Student: A phenylalanine sits amid the helices of this site, with acidic residues and small glycines nearby. It belongs to our target, a YfcL family protein from Photobacterium, and the binder is a nanobody.

Target: MTIQEFEEKLLQLIDDGIDTATDDELFAGGYLRGHISLAAADCESKNELQLSVMKAKVEQSIIDAKSELSPYDYTLVNLMYKNVFTKI

Starting nanobody: QWQLVESGGGLVQAGGSLRLSCTASGFTVSGNMFGWYRQTAGNEREWVAFIFFDGHTWYADSVKGRFTISRDNAKNTVYLQMNSLKPEDTAVYYCAARTPSPNHRRHWGQGTPVTVSS

Backbone model:
């Protein structure tokens, strides 16, 4: 599975949920979706083509966001990350 | 402090177009989740379109293919281009922001009414 294929699968999982999402889930899903795309682009631009590297970049983006998000919003995003990434 | 000001609403005939604007002050549109909601009398506000920090967009099924959300970072403004308008699109349209900040919450504009006549 390529970086692009991994990204597409993750984004589709998030997009499949929008019709039934609460406002909180729309925020968390959209925020996470943006960081997944940035991580994929960074992997490709740096020729870092291992899926584990892409996943680590997404995790680091969430950690870095801790000082920028309210505690409530951080919890929502982190939960969304776990829900999406456990589904591969 | 910070504000959202909508404009561009009005009366238009079915099949027509309108462009709504939402200008932010006190924070940037580029770093936040912005969206449009609408509300008809006696109903709850429903989401219409969102744009996120990375530029991706989501649309409610009822408006897909007819409405386009966009932003202009230089003007700190988010737009809703509404094409092929139907009488069912008649509502008060609200701009909303949800900022990823420890000190900010969801914020609403005052609303701009849109009436679509047949």
């Amino acid at each position: 599975m390529t970086i692009q294929e991994f990204e597409e699968k993750l984004l589709q999982l998030i997009d499949d949920g929008i019709d039934t999402a609460t406002d909180d889930e729309l925020f968390a899903g959209g925020y996470l979706r943006g960081h997944i795309s940035l991580a994929a682009a960074d992997c490709e631009s740096k020729n870092e083509l291992q899926l584990s590297v892409m996943k680590a970049k997404v995790e680091q983006s969430i950690i870095d966001a801790k000082s920028e998000l309210s505690p409530y919003d951080y919890t929502l995003v982190n939960l969304m990350y776990k829900n999406v990434f456990t589904k591969i | 402090q910070w504000q959202l000001v909508e404009s561009g609403g009005g009366l238009v005939q079915a099949g027509g177009s309108l462009r709504l604007s939402c200008t932010a002050s006190g924070f940037t549109v580029s770093g936040n989740m912005f969206g449009w909601y609408r509300q008809t009398a006696g109903n709850e506000r429903e989401w219409v379109a969102f744009i996120f920090f990375d530029g991706h967009t989501w649309y409610a099924d009822s408006v897909k293919g007819r409405f386009t959300i966009s932003r202009d970072n230089a003007k700190n403004t988010v737009y809703l281009q509404m094409n092929s308008l139907k009488p069912e699109d008649t509502a008060v349209y609200y701009c909303a922001a949800r900022t990823p900040s420890p000190n900010h919450r969801r914020h609403w504009g005052q609303g701009t009414p849109v009436t679509v006549s047949s």

How does the nanobody meet that ring?

Tutor: Target Phe27 lies against binder Met33 and Arg98, while the aromatic residues of CDR2 cover the neighbouring helical surface. Numbering is sequential along each chain, not by an antibody scheme. All structures and binding effects here are computed, and none is measured.

Student: The first candidate is Asn103Asp in CDR3, where the asparagine has no lasting contact with the target. What happens?

Tutor: Predicted affinity is far lower, and the nanobody has no reliable placement. The contacts don't explain why.

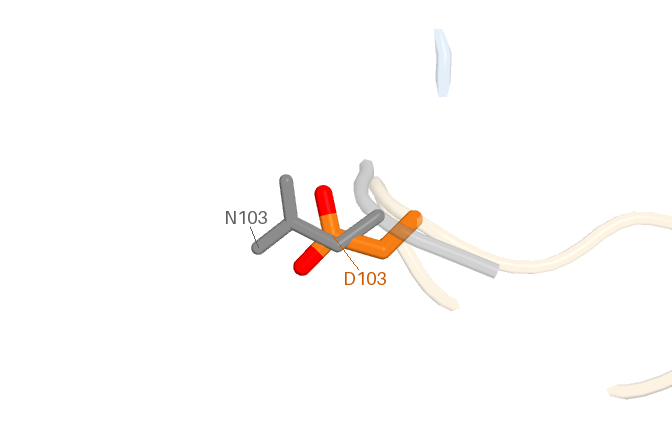
Asn103Asp, with no target residue near enough to draw; close-ups show the old side chain gray, the new one orange and target residues blue. The close-ups each come from a single predicted structure, whose polar contacts are dashed; the text goes by what most predictions agree on, which may be fewer bonds.

Student: What about Pro100Val? That CDR3 proline only grazes target Tyr31, Glu68 and Leu69.

Tutor: It is expected to hurt badly, leaving the bound arrangement uncertain. Valine branches close to the backbone and may not suit the shape of this loop.

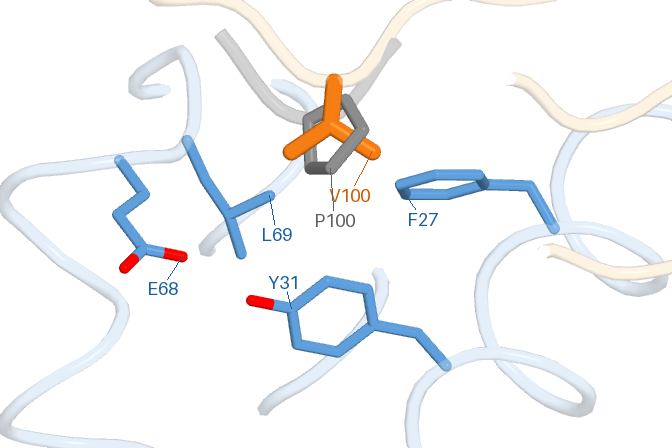
Pro100Val beside target Phe27, Tyr31, Glu68 and Leu69.

Student: Arg106 in CDR3 rests against target Asp23 and forms a salt bridge with it. How does Arg106Lys fare?

Tutor: Computed binding goes down sharply, with no dependable structure to inspect. Positive charge alone seems insufficient, and arginine's broad, flat end may matter.

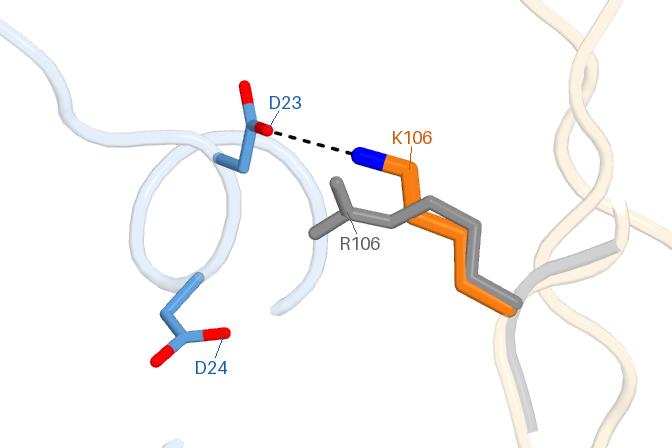
Arg106Lys with target Asp23 and Asp24.

Student: And His56Gln in CDR2, where the histidine lies against target Gly30 and Arg33?

Tutor: That is predicted to destabilize the complex greatly. Glutamine's contacts can't be assigned, but a flexible amide may cover this surface less well than a ring.

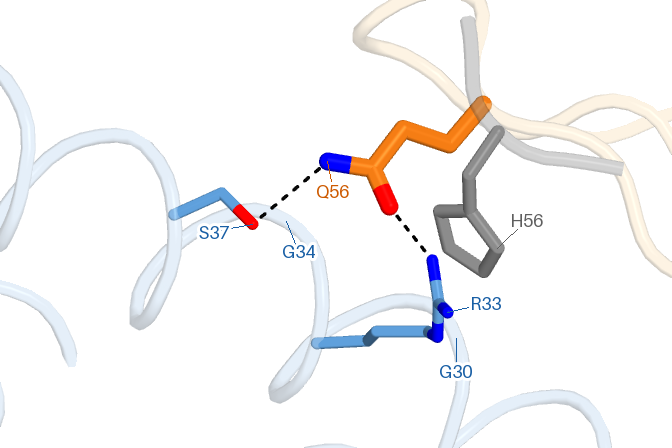
His56Gln near target Gly30, Arg33, Gly34 and Ser37.

Student: Asp54Phe/Thr99His changes two loops. Asp54 in CDR2 touches target Gly34, and Thr99 in CDR3 brushes target Asp73.

Tutor: Together they give much lower predicted affinity and no trustworthy pose. Both add bulk, so crowding is plausible, but neither can be blamed separately.

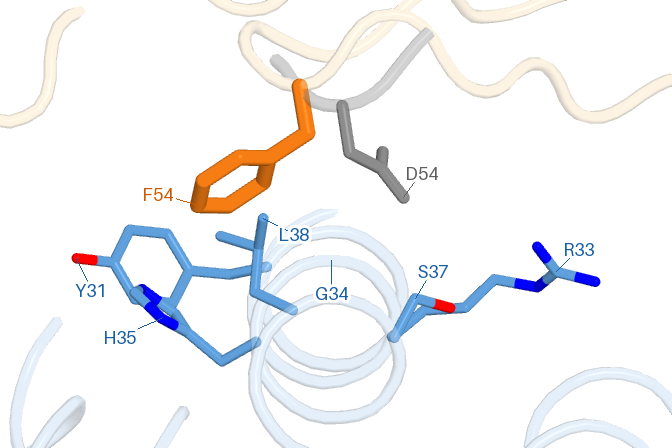
Asp54Phe among target Tyr31, Arg33, Gly34, His35, Ser37 and Leu38.

Student: Ser101 in CDR3 shares a backbone-to-backbone hydrogen bond with target Glu68. What does Ser101Arg do?

Tutor: It is expected to hurt a great deal, and the binding geometry becomes unclear. Arginine could in principle pair with glutamate, but its size may disturb the loop that aligns the two backbones.

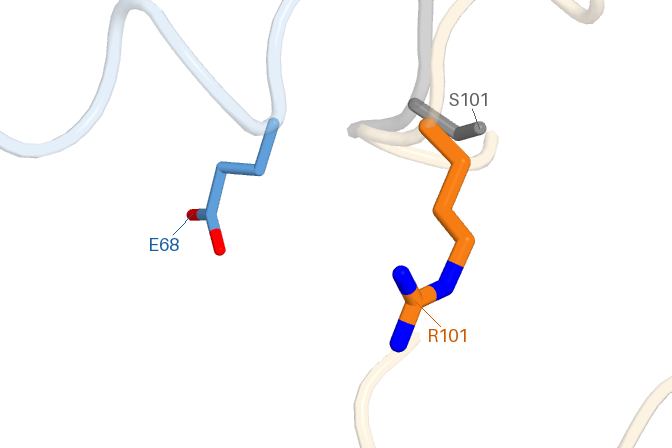
Ser101Arg next to target Glu68.

Student: Next is Phe53Leu/Trp58Tyr, both in CDR2. Phe53 contacts target Tyr31, Gly34, His35 and Leu38. Trp58 spreads over target Ile14, Ile18, Leu26, Gly29, Gly30 and Arg33, and hydrogen-bonds to Asp15.

Tutor: Computed binding falls steeply, with no convincing complex. Glycines leave room on a helix for broad rings, so smaller side chains may leave gaps. Either replacement could be responsible.

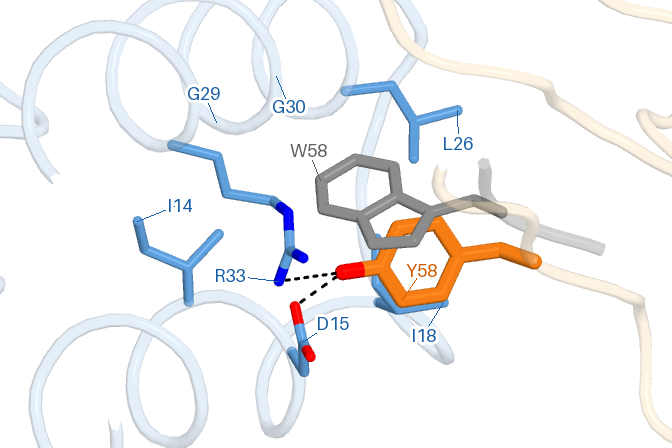
Trp58Tyr with target Ile14, Asp15, Ile18, Leu26, Gly29, Gly30 and Arg33.

Student: Still from the starting design, what about Asn103Asp/Arg106Tyr? Asn103 has no steady partner, and Arg106 has its salt bridge to target Asp23.

Tutor: Predicted affinity is higher, making this the best design so far, and both replacements carry forward. Tyr106 lies against target Asp23 and hydrogen-bonds to its backbone, while Asp103 makes no lasting contact. Since Asn103Asp alone fares badly, the tyrosine makes the difference in this background, though whether it needs Asp103 is unknown. A flat side chain with a polar tip may suit this spot, which would also fit lysine's poor showing.

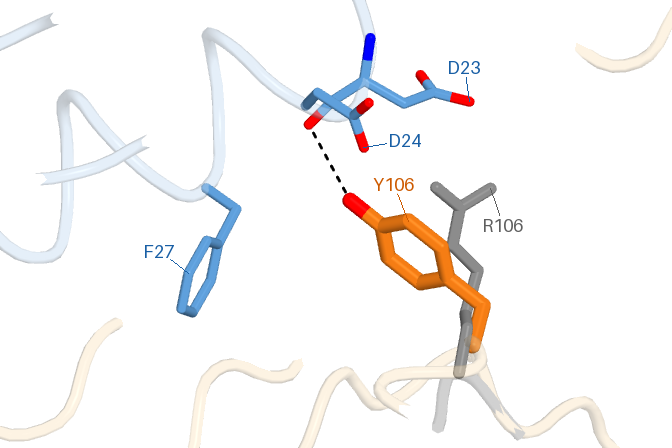
Arg106Tyr beside target Asp23, Asp24 and Phe27.

Student: Arg98 in CDR3 forms salt bridges with target Asp24 and Asp73 and leans on Phe27. How does Arg98Val compare?

Tutor: It is predicted to destabilize the complex severely, and no clear pose emerges. Valine is short and uncharged, so it presumably leaves both aspartates without that partner.

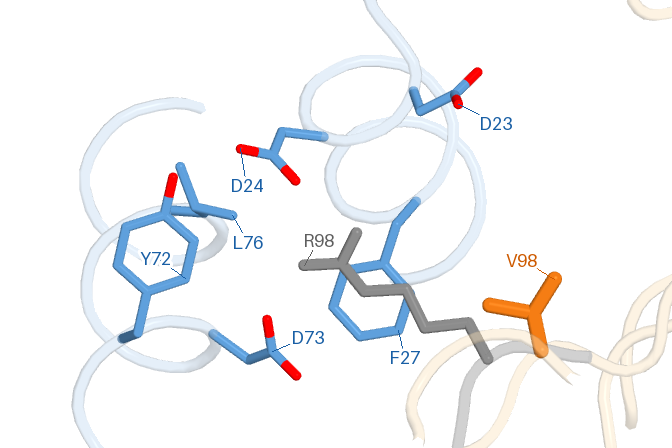
Arg98Val with target Asp23, Asp24, Phe27, Tyr72, Asp73 and Leu76.

Student: And Trp58His? Here the tryptophan covers target Ile14, Ile18, Leu26, Gly29 and Gly30, with its hydrogen bond to Asp15.

Tutor: Computed binding goes far down, and the new contacts are uncertain. Histidine can donate a hydrogen bond, but is probably too small and polar for this greasy patch.

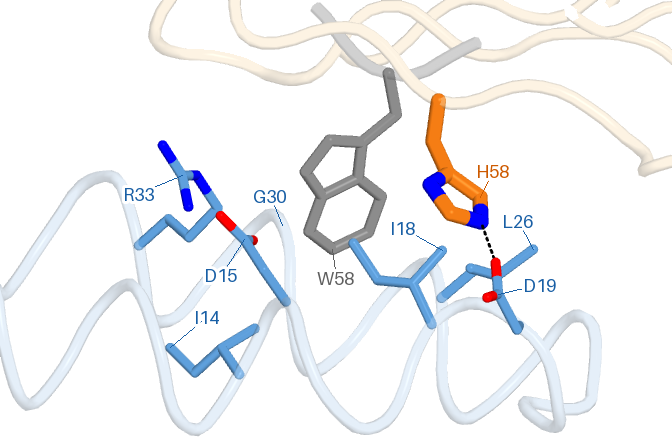
Trp58His near target Ile14, Asp15, Ile18, Asp19, Leu26, Gly30 and Arg33.

Student: Arg98Ser/Tyr106His replaces the arginine that meets target Asp24, Asp73 and Phe27, plus the tyrosine on target Asp23. What follows?

Tutor: The pair is expected to hurt heavily, with no settled arrangement. Lost salt bridges are a likely cause, as with valine, so the histidine's own effect can't be read.

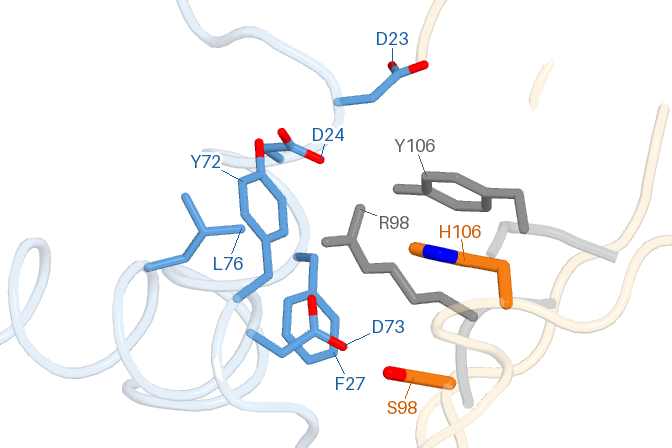
Arg98Ser/Tyr106His with target Asp23, Asp24, Phe27, Tyr72, Asp73 and Leu76.

Student: What does Trp58Tyr do by itself, where tryptophan covers the target's hydrophobic patch and bonds to Asp15?

Tutor: Predicted affinity is much lower than for the best design so far, and the tyrosine can't be placed reliably. A single ring probably cannot match the indole's coverage and hydrogen-bond geometry together.

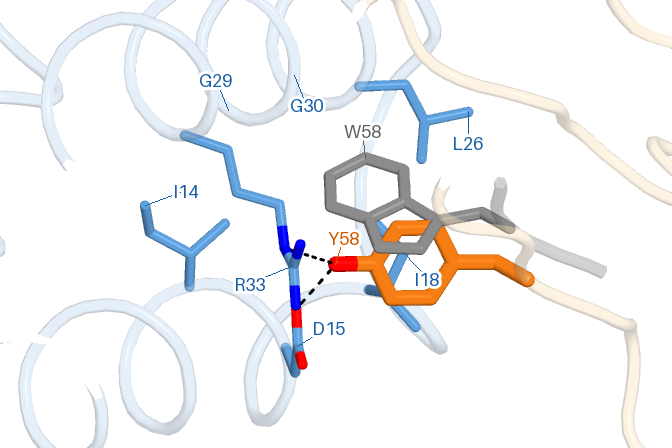
Trp58Tyr among target Ile14, Asp15, Ile18, Leu26, Gly29, Gly30 and Arg33.

Student: Binder Pro100 now sits against target Glu68 and Leu69. How about Pro100Asn?

Tutor: That is predicted to stabilize the complex, and it joins the best design so far. Asn100 touches only Glu68, so added contact doesn't explain the gain. Asparagine accepts backbone shapes that proline and valine disfavor, which may let CDR3 settle better, although the valine candidate has a different background.

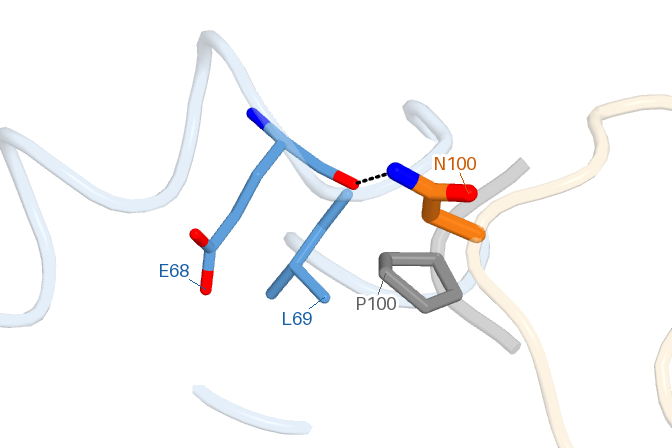
Pro100Asn beside target Glu68 and Leu69.

Student: With Asn100 in place, what becomes of Trp58Tyr? The tryptophan meets the same patch and target Asp15, along with Arg33.

Tutor: Computed binding again drops sharply, without a credible pose. The change in CDR3 apparently doesn't relieve the need for the larger ring in CDR2.

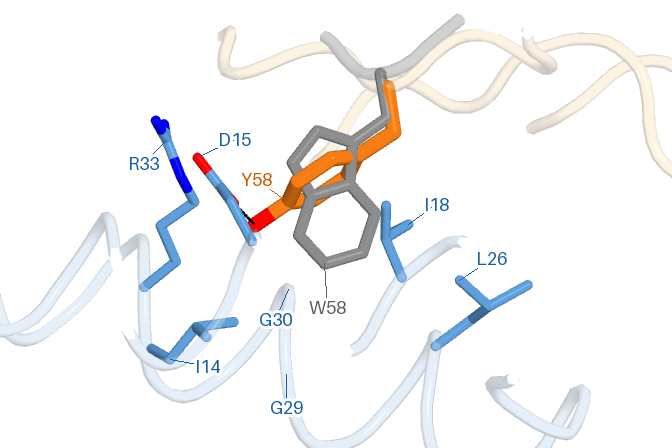
Trp58Tyr facing target Ile14, Asp15, Ile18, Leu26, Gly29, Gly30 and Arg33.

Student: Phe34Met is in CDR1, where the phenylalanine has no persistent target contact. What is the result?

Tutor: It is expected to help, and is kept in the best design so far. Met34 has no steady partner on the target either, so contacts offer no explanation. This position usually faces the nanobody's core, and methionine might adjust how the loops are supported.

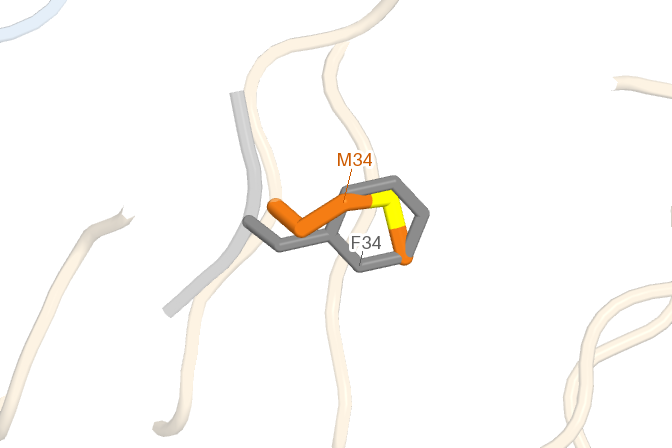
Phe34Met, with no target residue close enough to show.

Student: And Arg98Leu? The arginine still pairs with target Asp24 and Asp73 and touches Phe27.

Tutor: Predicted affinity is far lower, with the complex poorly defined. Leucine could lie against a phenyl ring but cannot form salt bridges, which again suggests that charge and reach matter here.

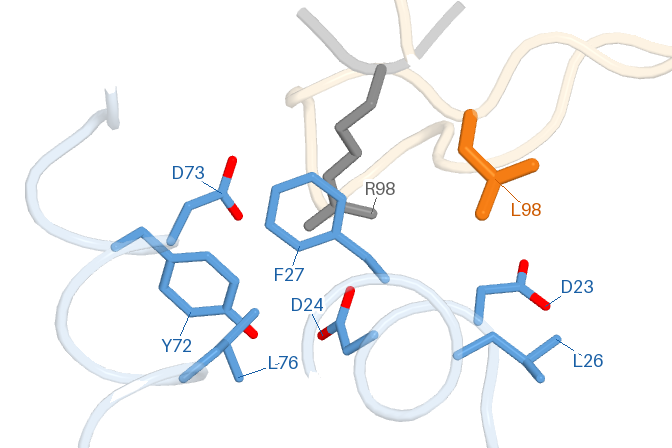
Arg98Leu with target Asp23, Asp24, Leu26, Phe27, Tyr72, Asp73 and Leu76.

Student: Which design ranks highest overall?

Tutor: The one carrying Phe34Met/Pro100Asn/Asn103Asp/Arg106Tyr. Its computed binding is far better than the start's, and its interface is confidently predicted.

Its sequence: QWQLVESGGGLVQAGGSLRLSCTASGFTVSGNMMGWYRQTAGNEREWVAFIFFDGHTWYADSVKGRFTISRDNAKNTVYLQMNSLKPEDTAVYYCAARTNSPDHRYHWGQGTPVTVSS

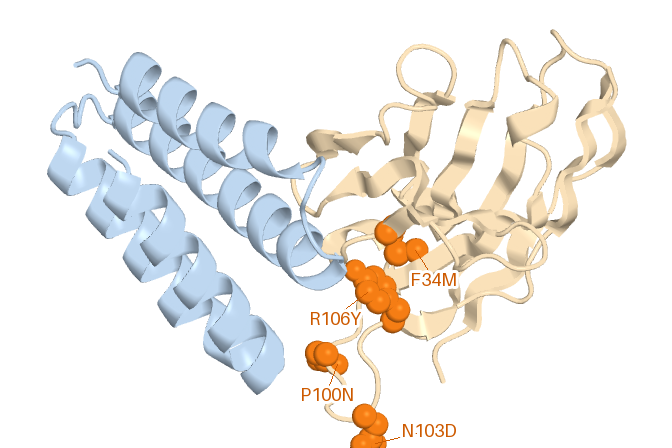
The whole final complex, with the target pale blue, the binder pale orange and side chains that differ from the start as orange spheres.

Student: So what does this target want from a binder?

Tutor: The predictions favor tryptophan at binder position 58, covering the target's hydrophobic and glycine-rich surface while bonding to Asp15, and arginine at 98, linking target Asp24 and Asp73 beside Phe27. Binder Met33, Trp47, Phe50, Phe52, Phe53 and His56 supply the surrounding packing, though only His56 among them is varied alone.

They also favor methionine at 34, asparagine at 100, and tyrosine at 106 together with Asp103. These may act through loop shape: in the final model Tyr106 is no longer among the steady contacts, while binder Arg105 forms a salt bridge with target Asp24 and touches Tyr72.

They disfavor smaller rings at 58 and uncharged side chains at 98, as well as Gln56, Val100, Arg101, Lys106 or a lone Asp103 in the starting binder. Above all, they favor broad rings over the target's glycines and a long positive side chain between its aspartates.